Interviewer: A glutamate on one strand of our target, an HMA domain-containing protein, sits ringed by the light-chain loops of an antibody Fv.

The target is: MKNIILILMVSFLGLSMNAQEVKKNKNAQYTIEVNGNCKQCQKRIQKAALSVSGVKQASWSIETHRLKFILNEEKNTVVNVEKAIAKVGHDTEAVKANINDYDNLHTCCKYER

The starting Fv is: VH: QVQLQQSGPRLVRPSQTLSLTCAISGDSISKEYYWWSWIRQSPSRGLEWLGRTYVYYRVVNDYAVSVKSRITVNPDTSRNQFTLQLNSVTPEDTALYYCARTRGWGREGPGYFGYWGQGTLVTVSS VL: QSALTQPASVSGSPGQSITISCTGTSSDVGRGNQVSWYQQHPDKAPKVLLYEVNERASGVSSRFSGSKSGNTASLTISGLQAEDQADYHCSSKASVTMWVFGGGTKLTVL

Co-folded model of the target and the binder:
Amino acid sequence: MKNIILILMVSFLGLSMNAQEVKKNKNAQYTIEVNGNCKQCQKRIQKAALSVSGVKQASWSIETHRLKFILNEEKNTVVNVEKAIAKVGHDTEAVKANINDYDNLHTCCKYER
Amino acid sequence: QVQLQQSGPRLVRPSQTLSLTCAISGDSISKEYYWWSWIRQSPSRGLEWLGRTYVYYRVVNDYAVSVKSRITVNPDTSRNQFTLQLNSVTPEDTALYYCARTRGWGREGPGYFGYWGQGTLVTVSS
Amino acid sequence: QSALTQPASVSGSPGQSITISCTGTSSDVGRGNQVSWYQQHPDKAPKVLLYEVNERASGVSSRFSGSKSGNTASLTISGLQAEDQADYHCSSKASVTMWVFGGGTKLTVL
């Protein structure tokens, strides 16, 4: 009976913790979409992502337009990764590149936006 | 249990503004990795994505090119809802309007329209 | 005009398999794998069947499968049942921020 009462109290706290809150993770795996079209874009996007403190790995696929990276959420946020990528001319879902940064891309790296 | 409840007028005169509201229950409009969209459906054009809003760090809006000059989507975090305003409507804007939630980028991967409101038929006529 | 092309109607008999196509461009369906399919019964909102080309949403029967080749995605429904009679819509990302839909396909089960 003692374990049943404890289970009920833990279940009550567990229900509260199931409110879809995501705790910070030192090795969170993210997948975000990034516009680009070529191997030069791939290098630029990956370099920009890796320049952000707390990013450990970054791999962008030309075929899928997806950037996969590992982020220490205690050091940084996904939006700051997106800002760094946008600053080098590449649109992300939540942060678009400024027109000047986009226009600085080589012609072969310009994508439909 | 996530539910999207729509409200707004069903008849709008040409040249006026169409205004609809989507109230969210069982979820928060400010939730990281979720986008809140408006989609409409007509017999001639089928489903048409109109635009979306994202609220987590700041308000970010994206609008379809076809309506970009006339559309505004406004989130209201205090009421846990978001609105559609479509200006200068014509009879071609007559449609069944839906709000929907999309997962976006983040830990959970690719998006789709997983939760939909009940729909609001809006007629634009004199 | 819808951005993605679907046949207006398809029919099949109970137990048969049918395929519904969704044709776009290299900028949408051919852009990547964010292609999804929705089922819509009369007077109801669309319900997601497939996402990521071929991933089934929670609770969706294995009779529903998807594929993609180039700029064309396909929904296949095997073992047709009367309850499958509905409208079917495809959707694709058209950029990092934009979505497009097909014109819809009415499936009749004879």
């Amino acid at each position: 009976m003692k374990n049943i009462i404890l289970i009920l109290m833990v279940s009550f706290l567990g229900l509260s913790m199931n409110a879809q809150e995501v705790k910070k993770n030192k090795n969170a795996q993210y997948t975000i979409e990034v516009n680009g079209n070529c191997k030069q874009c791939q290098k630029r996007i990956q370099k920009a992502a890796l320049s952000v403190s707390g990013v450990k790995q970054a791999s962008w696929s030309i075929e899928t337009h997806r950037l996969k990276f590992i982020l220490n959420e205690e050091k940084n946020t996904v939006v700051n990764v997106e800002k760094a990528i946008a600053k080098v001319g590449h649109d992300t879902e939540a942060v678009k590149a400024n027109i000047n940064d986009y226009d600085n891309l080589h012609t072969c790296c310009k994508y439909e936006r | 249990q996530v539910q999207l409840q729509q409200s707004g007028p069903r008849l709008v005169r040409p040249s006026q503004t169409l205004s609809l509201t989507c109230a969210i229950s069982g979820d928060s409009i400010s939730k990281e990795y979720y986008w809140w969209s408006w989609i409409r459906q007509s017999p001639s054009r089928g489903l048409e994505w109109l635009g979306r809003t994202y609220v987590y760090y700041r308000v970010v809006n994206d609008y379809a090119v076809s309506v970009k000059s006339r559309i505004t989507v406004n989130p209201d975090t205090s009421r846990n809802q978001f609105t559609l305003q479509l200006n200068s409507v014509t009879p071609e804007d007559t449609a069944l309007y839906y709000c929907a939630r999309t997962r976006g980028w983040g830990r959970e991967g690719p998006g789709y329209f997983g939760y939909w409101g009940q729909g609001t038929l809006v007629t634009v006529s004199s | 005009q819808s951005a993605l092309t679907q046949p207006a109607s398809v029919s099949g008999s109970p137990g048969q398999s049918i395929t519904i196509s969704c044709t776009g461009t290299s900028s949408d369906v051919g852009r990547g794998n964010q292609v999804s399919w929705y089922q819509q019964h009369p007077d109801k909102a669309p319900k997601v069947l497939l996402y990521e080309v071929n991933e089934r949403a929670s609770g969706v029967s294995s009779r529903f499968s998807g594929s993609k080749s180039g700029n064309t995605a396909s929904l296949t429904i095997s073992g047709l049942q009367a309850e499958d009679q509905a409208d079917y819509h495809c959707s694709s990302k058209a950029s990092v921020t934009m979505w497009v839909f097909g014109g819809g396909t009415k499936l009749t089960v004879l």

Designer: That is target E33, numbering sequentially along each chain. Every structure and binding outcome here is computed rather than measured.

Interviewer: Give me a call on light-chain R31Q: keep, cut, or indifferent?

Designer: Cut; predicted binding worsens sharply. This CDR-L1 arginine forms a salt bridge with target E33, hydrogen-bonds to N35 and lies against H65. The variant has no reliable pose, but neutral glutamine presumably sacrifices the charge pairing.

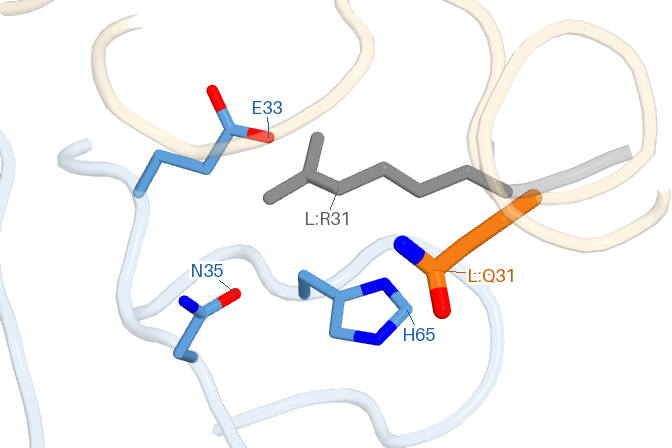
Light-chain R31Q is laid onto the incumbent's pose, with the old side chain gray, the new one orange, and target E33, N35 and H65 blue. Each close-up shows one of several predicted models, with close polar atoms joined by dashes; the discussion ignores those that don't recur across predictions.

Interviewer: Does light-chain R31N weaken binding?

Designer: Yes, it is predicted to. Its placement is uncertain, but asparagine is also a neutral amide, suggesting that hydrogen bonding alone cannot replace arginine's charge and reach.

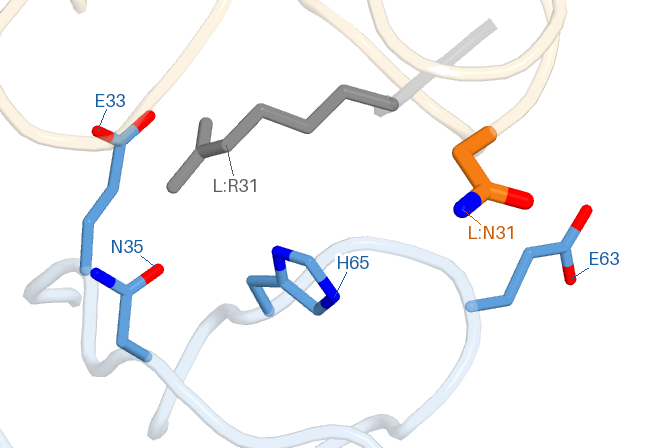
Light-chain R31N is shown with target E33, N35, E63 and H65.

Interviewer: How should light-chain V96Y rank against the incumbent?

Designer: Far below it in predicted binding. This CDR-L3 valine nestles between target stretches E33 to N35 and D91 to E93. No dependable pose emerges for tyrosine, whose ring is probably too bulky there.

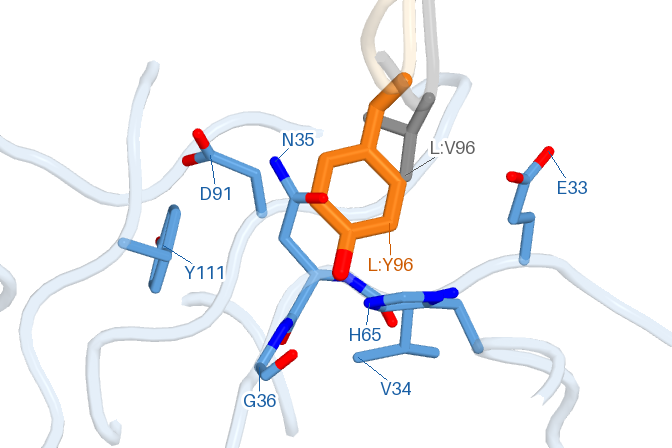
Light-chain V96Y is laid onto the incumbent's pose near target E33, V34, N35 and D91.

Interviewer: Does heavy-chain Y57V give better affinity than the incumbent has?

Designer: No, poorer predicted affinity. The CDR-H2 tyrosine rests against V79 on a target helix. Valine is hydrophobic but may be too short to reach, though its contacts are unresolved.

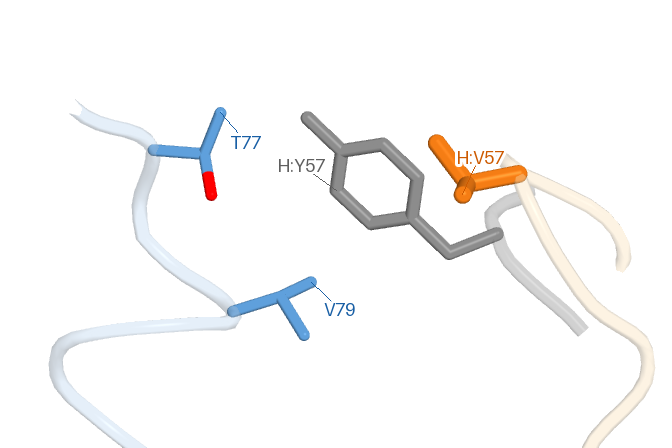
Heavy-chain Y57V is shown with target T77 and V79.

Interviewer: Say we introduce heavy-chain R107F. Gain, loss, or no real change?

Designer: A large predicted loss. This CDR-H3 arginine lies against target V22 and Y30 and pairs with E73. Phenylalanine cannot be placed reliably; it might suit Y30, but offers no charge for E73.

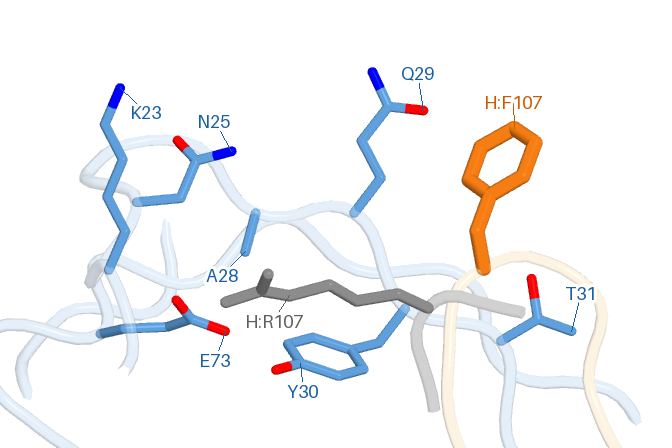
Heavy-chain R107F is shown with target Q29, Y30 and E73.

Interviewer: Your call on light-chain E52Y: keep, cut, or indifferent?

Designer: Cut; modelled binding is much worse. The CDR-L2 glutamate forms a salt bridge with target R66. Losing that pairing is the likely cause, although the variant's pose is uncertain.

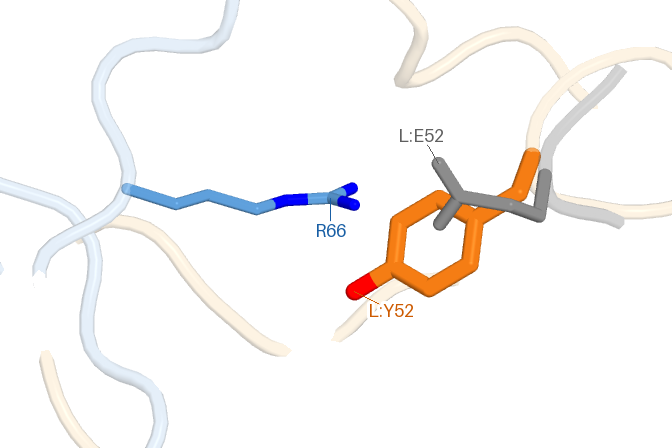
Light-chain E52Y is laid onto the incumbent's pose near target R66.

Interviewer: Does light-chain V96H weaken binding?

Designer: Yes, greatly, in the prediction. Like tyrosine, histidine yields no trustworthy pose. I infer that valine's niche beside target V34 and T92 has little room for a ring.

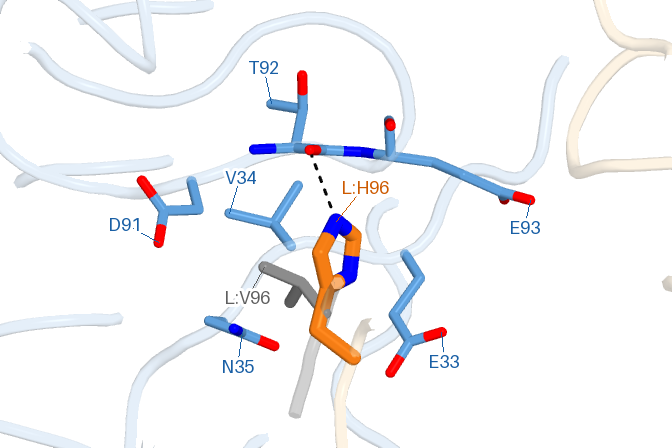
Light-chain V96H is shown with target E33 to N35 and D91 to E93.

Interviewer: Where does heavy-chain W105R rank against the incumbent?

Designer: Far below, as computed. This CDR-H3 tryptophan contacts target I32, V78, E82 and A94. Arginine's position is unclear, but that largely nonpolar patch probably prefers a broad ring to a charge, despite the acids nearby.

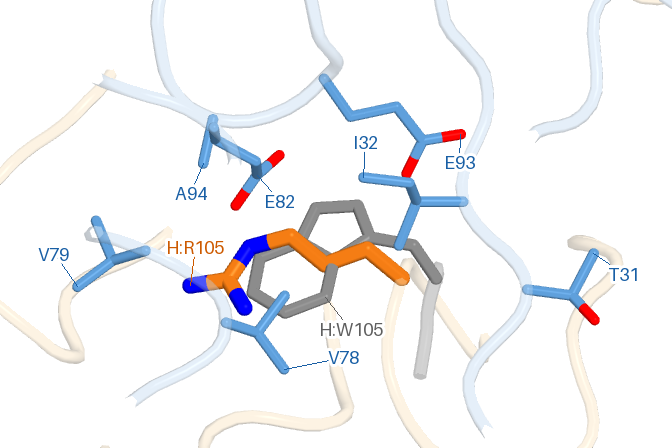
Heavy-chain W105R is shown with target I32, V78, E82 and A94.

Interviewer: Does heavy-chain Y57H improve on the incumbent's affinity?

Designer: No, expected affinity is poorer, and the pose is unsettled. Histidine keeps a ring but, like valine, is smaller than tyrosine, so reach toward target V79 may matter.

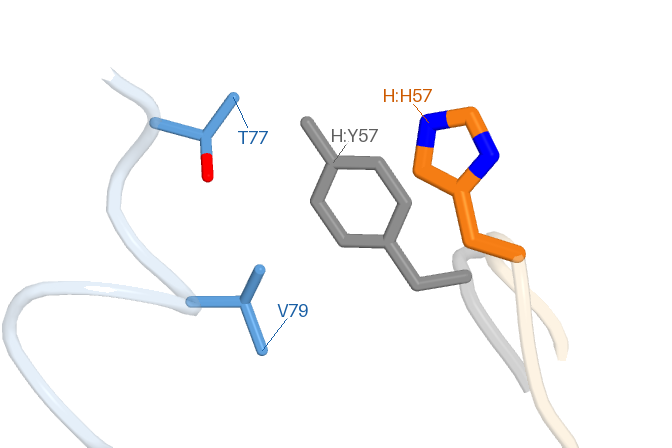
Heavy-chain Y57H is shown with target T77 and V79.

Interviewer: Suppose we make light-chain Q34Y. Gain, loss, or no real change?

Designer: A predicted loss, so the starting design remains the incumbent. This CDR-L1 glutamine hydrogen-bonds to target E33. Tyrosine has no reliable placement; its rigid ring may hold the hydroxyl where it cannot make that bond.

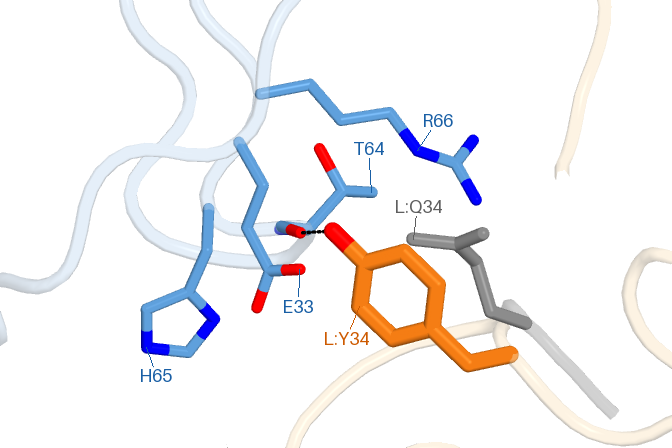
Light-chain Q34Y is shown with target E33, T64, H65 and R66.

Interviewer: Keep, cut, or indifferent on light-chain S95N?

Designer: Keep; predicted binding improves, making this the incumbent. The CDR-L3 serine only grazes target E33, while asparagine brushes N35, E112 and R113. A longer polar group may suit that polar edge, but such faint contacts explain little.

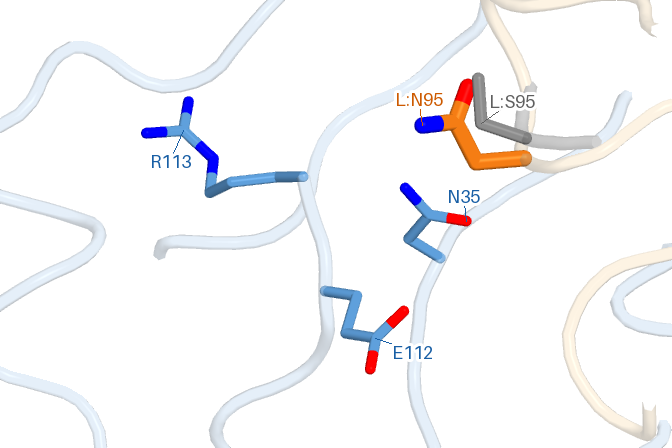
Light-chain S95N is shown with target N35, E112 and R113.

Interviewer: On that background, does light-chain T97S weaken binding?

Designer: No, it strengthens predicted binding and carries forward. In CDR-L3, threonine skims target E93 and K96, serine only K96. Light-chain V96 gains contact with target K96, while heavy-chain W35 loses target A94. Dropping a methyl group may let the loop settle differently.

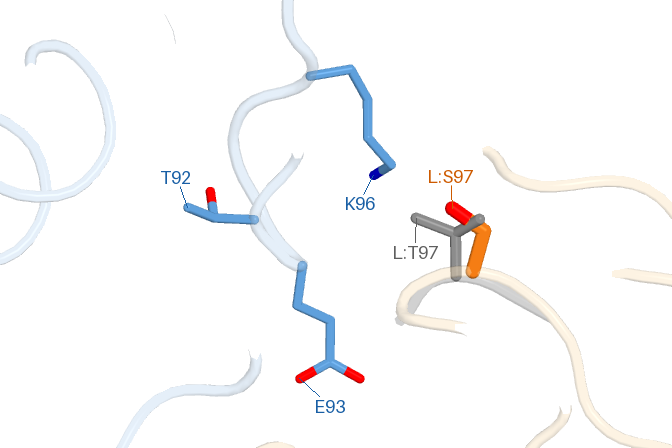
Light-chain T97S is shown with target T92, E93 and K96.

Interviewer: How does heavy-chain R107N rank against this incumbent?

Designer: Below it in modelled binding. Asparagine still lies against target Y30, but the salt bridge to E73 disappears. Together with the phenylalanine variant, this suggests that the charge matters.

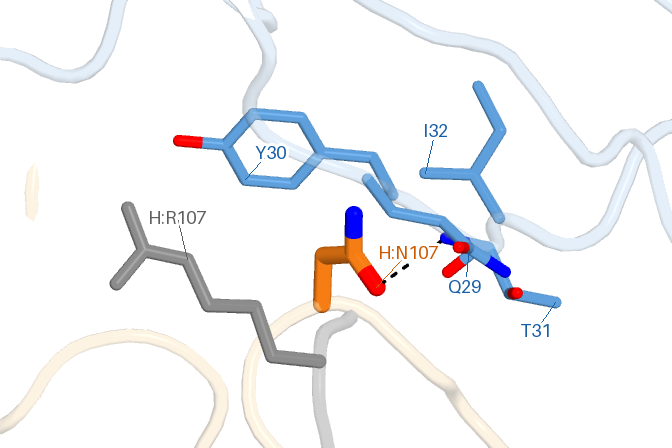
Heavy-chain R107N is shown near target Q29, Y30 and T31, with the incumbent laid onto the variant's pose.

Interviewer: Does light-chain S27G give better affinity than the incumbent has?

Designer: No, predicted affinity is about equal, and serine stays. Its hydrogen bond from CDR-L1 to target E112 vanishes, and glycine makes no lasting contact, so that bond appears to contribute little.

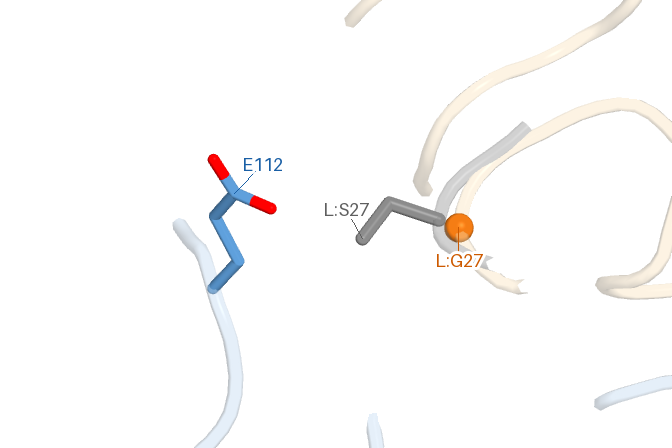
Light-chain S27G is shown with target E112.

Interviewer: Say we put in light-chain M98R. Gain, loss, or no real change?

Designer: A predicted gain, and it joins the incumbent. The CDR-L3 methionine has no consistent target contact; arginine just reaches target R113, and light-chain V96 picks up contact with target D91. A glancing touch between like charges does not explain the gain, so the effect may be indirect.

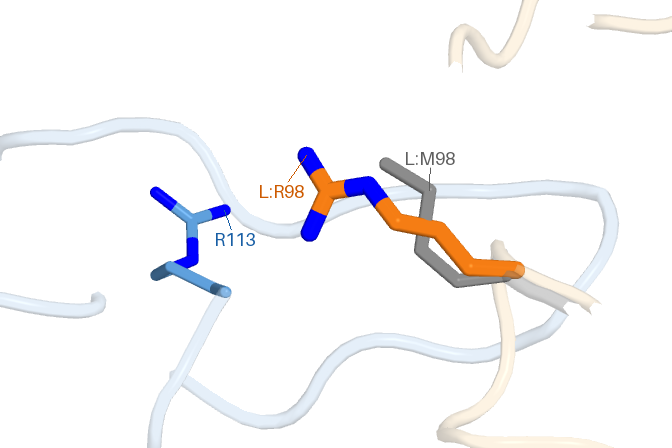
Light-chain M98R is shown with target R113.

Interviewer: Give me a call on heavy-chain P110Y: keep, cut, or indifferent?

Designer: Cut; computed binding worsens greatly. Neither residue holds a contact with the target, yet the pose shifts and heavy-chain W105 loses target T31 and R66. Proline may brace CDR-H3 in a shape that positions the tryptophan.

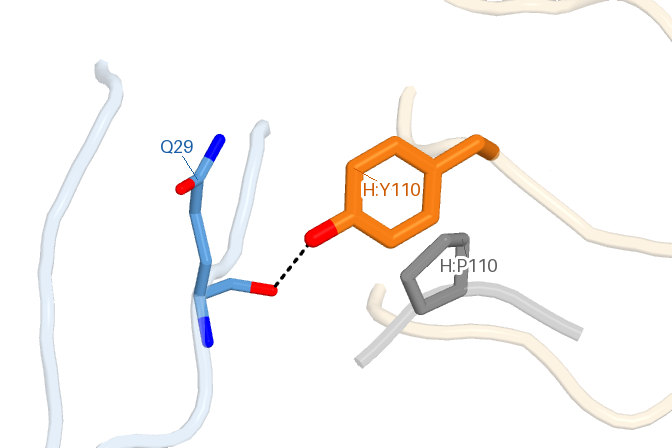
Heavy-chain P110Y is shown near target Q29, with the incumbent laid onto the variant's pose.

Interviewer: Does light-chain N95F weaken binding?

Designer: Yes, the predicted drop is large. Asparagine lightly touches target E33, N35 and E112, whereas phenylalanine presses against E112. Meanwhile heavy-chain W105 trades target T31 and R66 for V78, and heavy-chain R107 loses its packing against target Y30. Bulk at this polar edge seems to disturb distant contacts.

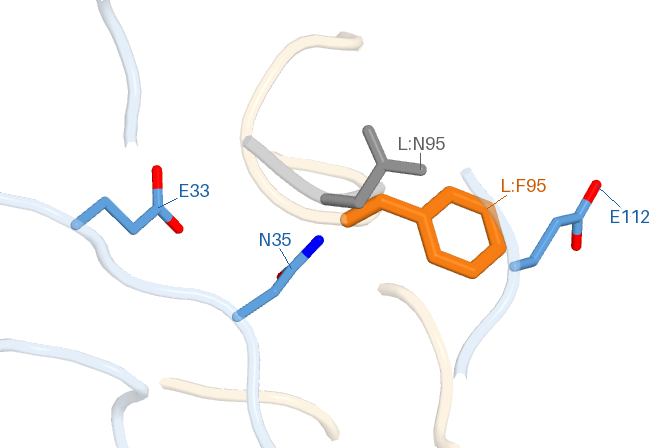
Light-chain N95F is shown with target E33, N35 and E112.

Interviewer: Which design is best overall?

Designer: The one carrying light-chain S95N, T97S and M98R. It is predicted to bind far better than the start, with a confidently modelled interface.

Its sequence is: VH: QVQLQQSGPRLVRPSQTLSLTCAISGDSISKEYYWWSWIRQSPSRGLEWLGRTYVYYRVVNDYAVSVKSRITVNPDTSRNQFTLQLNSVTPEDTALYYCARTRGWGREGPGYFGYWGQGTLVTVSS VL: QSALTQPASVSGSPGQSITISCTGTSSDVGRGNQVSWYQQHPDKAPKVLLYEVNERASGVSSRFSGSKSGNTASLTISGLQAEDQADYHCSSKANVSRWVFGGGTKLTVL

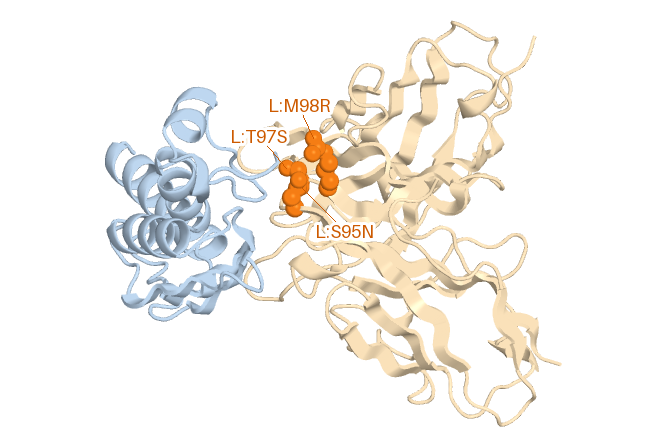
The final complex shows the target in pale blue and the binder in pale orange, with side chains that differ from the start as orange spheres.

Interviewer: What does this target want from a binder?

Designer: The predictions favor matched charges: light-chain R31 at target E33, supported by a hydrogen bond from light-chain Q34; light-chain E52 at target R66; and heavy-chain R107 at target E73. Light-chain K93 and heavy-chain R52 also pair with target E93, and heavy-chain D62 with target K96, though no variant tests them.

For packing, they favor a compact valine at light-chain 96 and large aromatics at heavy-chain 57 and 105, with heavy-chain P110 retained, probably for loop shape. The predicted gains come at the fringe of the interface, from asparagine, serine and arginine at light-chain 95, 97 and 98. They argue against neutralizing the tested salt bridges, shrinking heavy-chain Y57, putting a charge in place of heavy-chain W105, or crowding rings into light-chain 34, 95 or 96.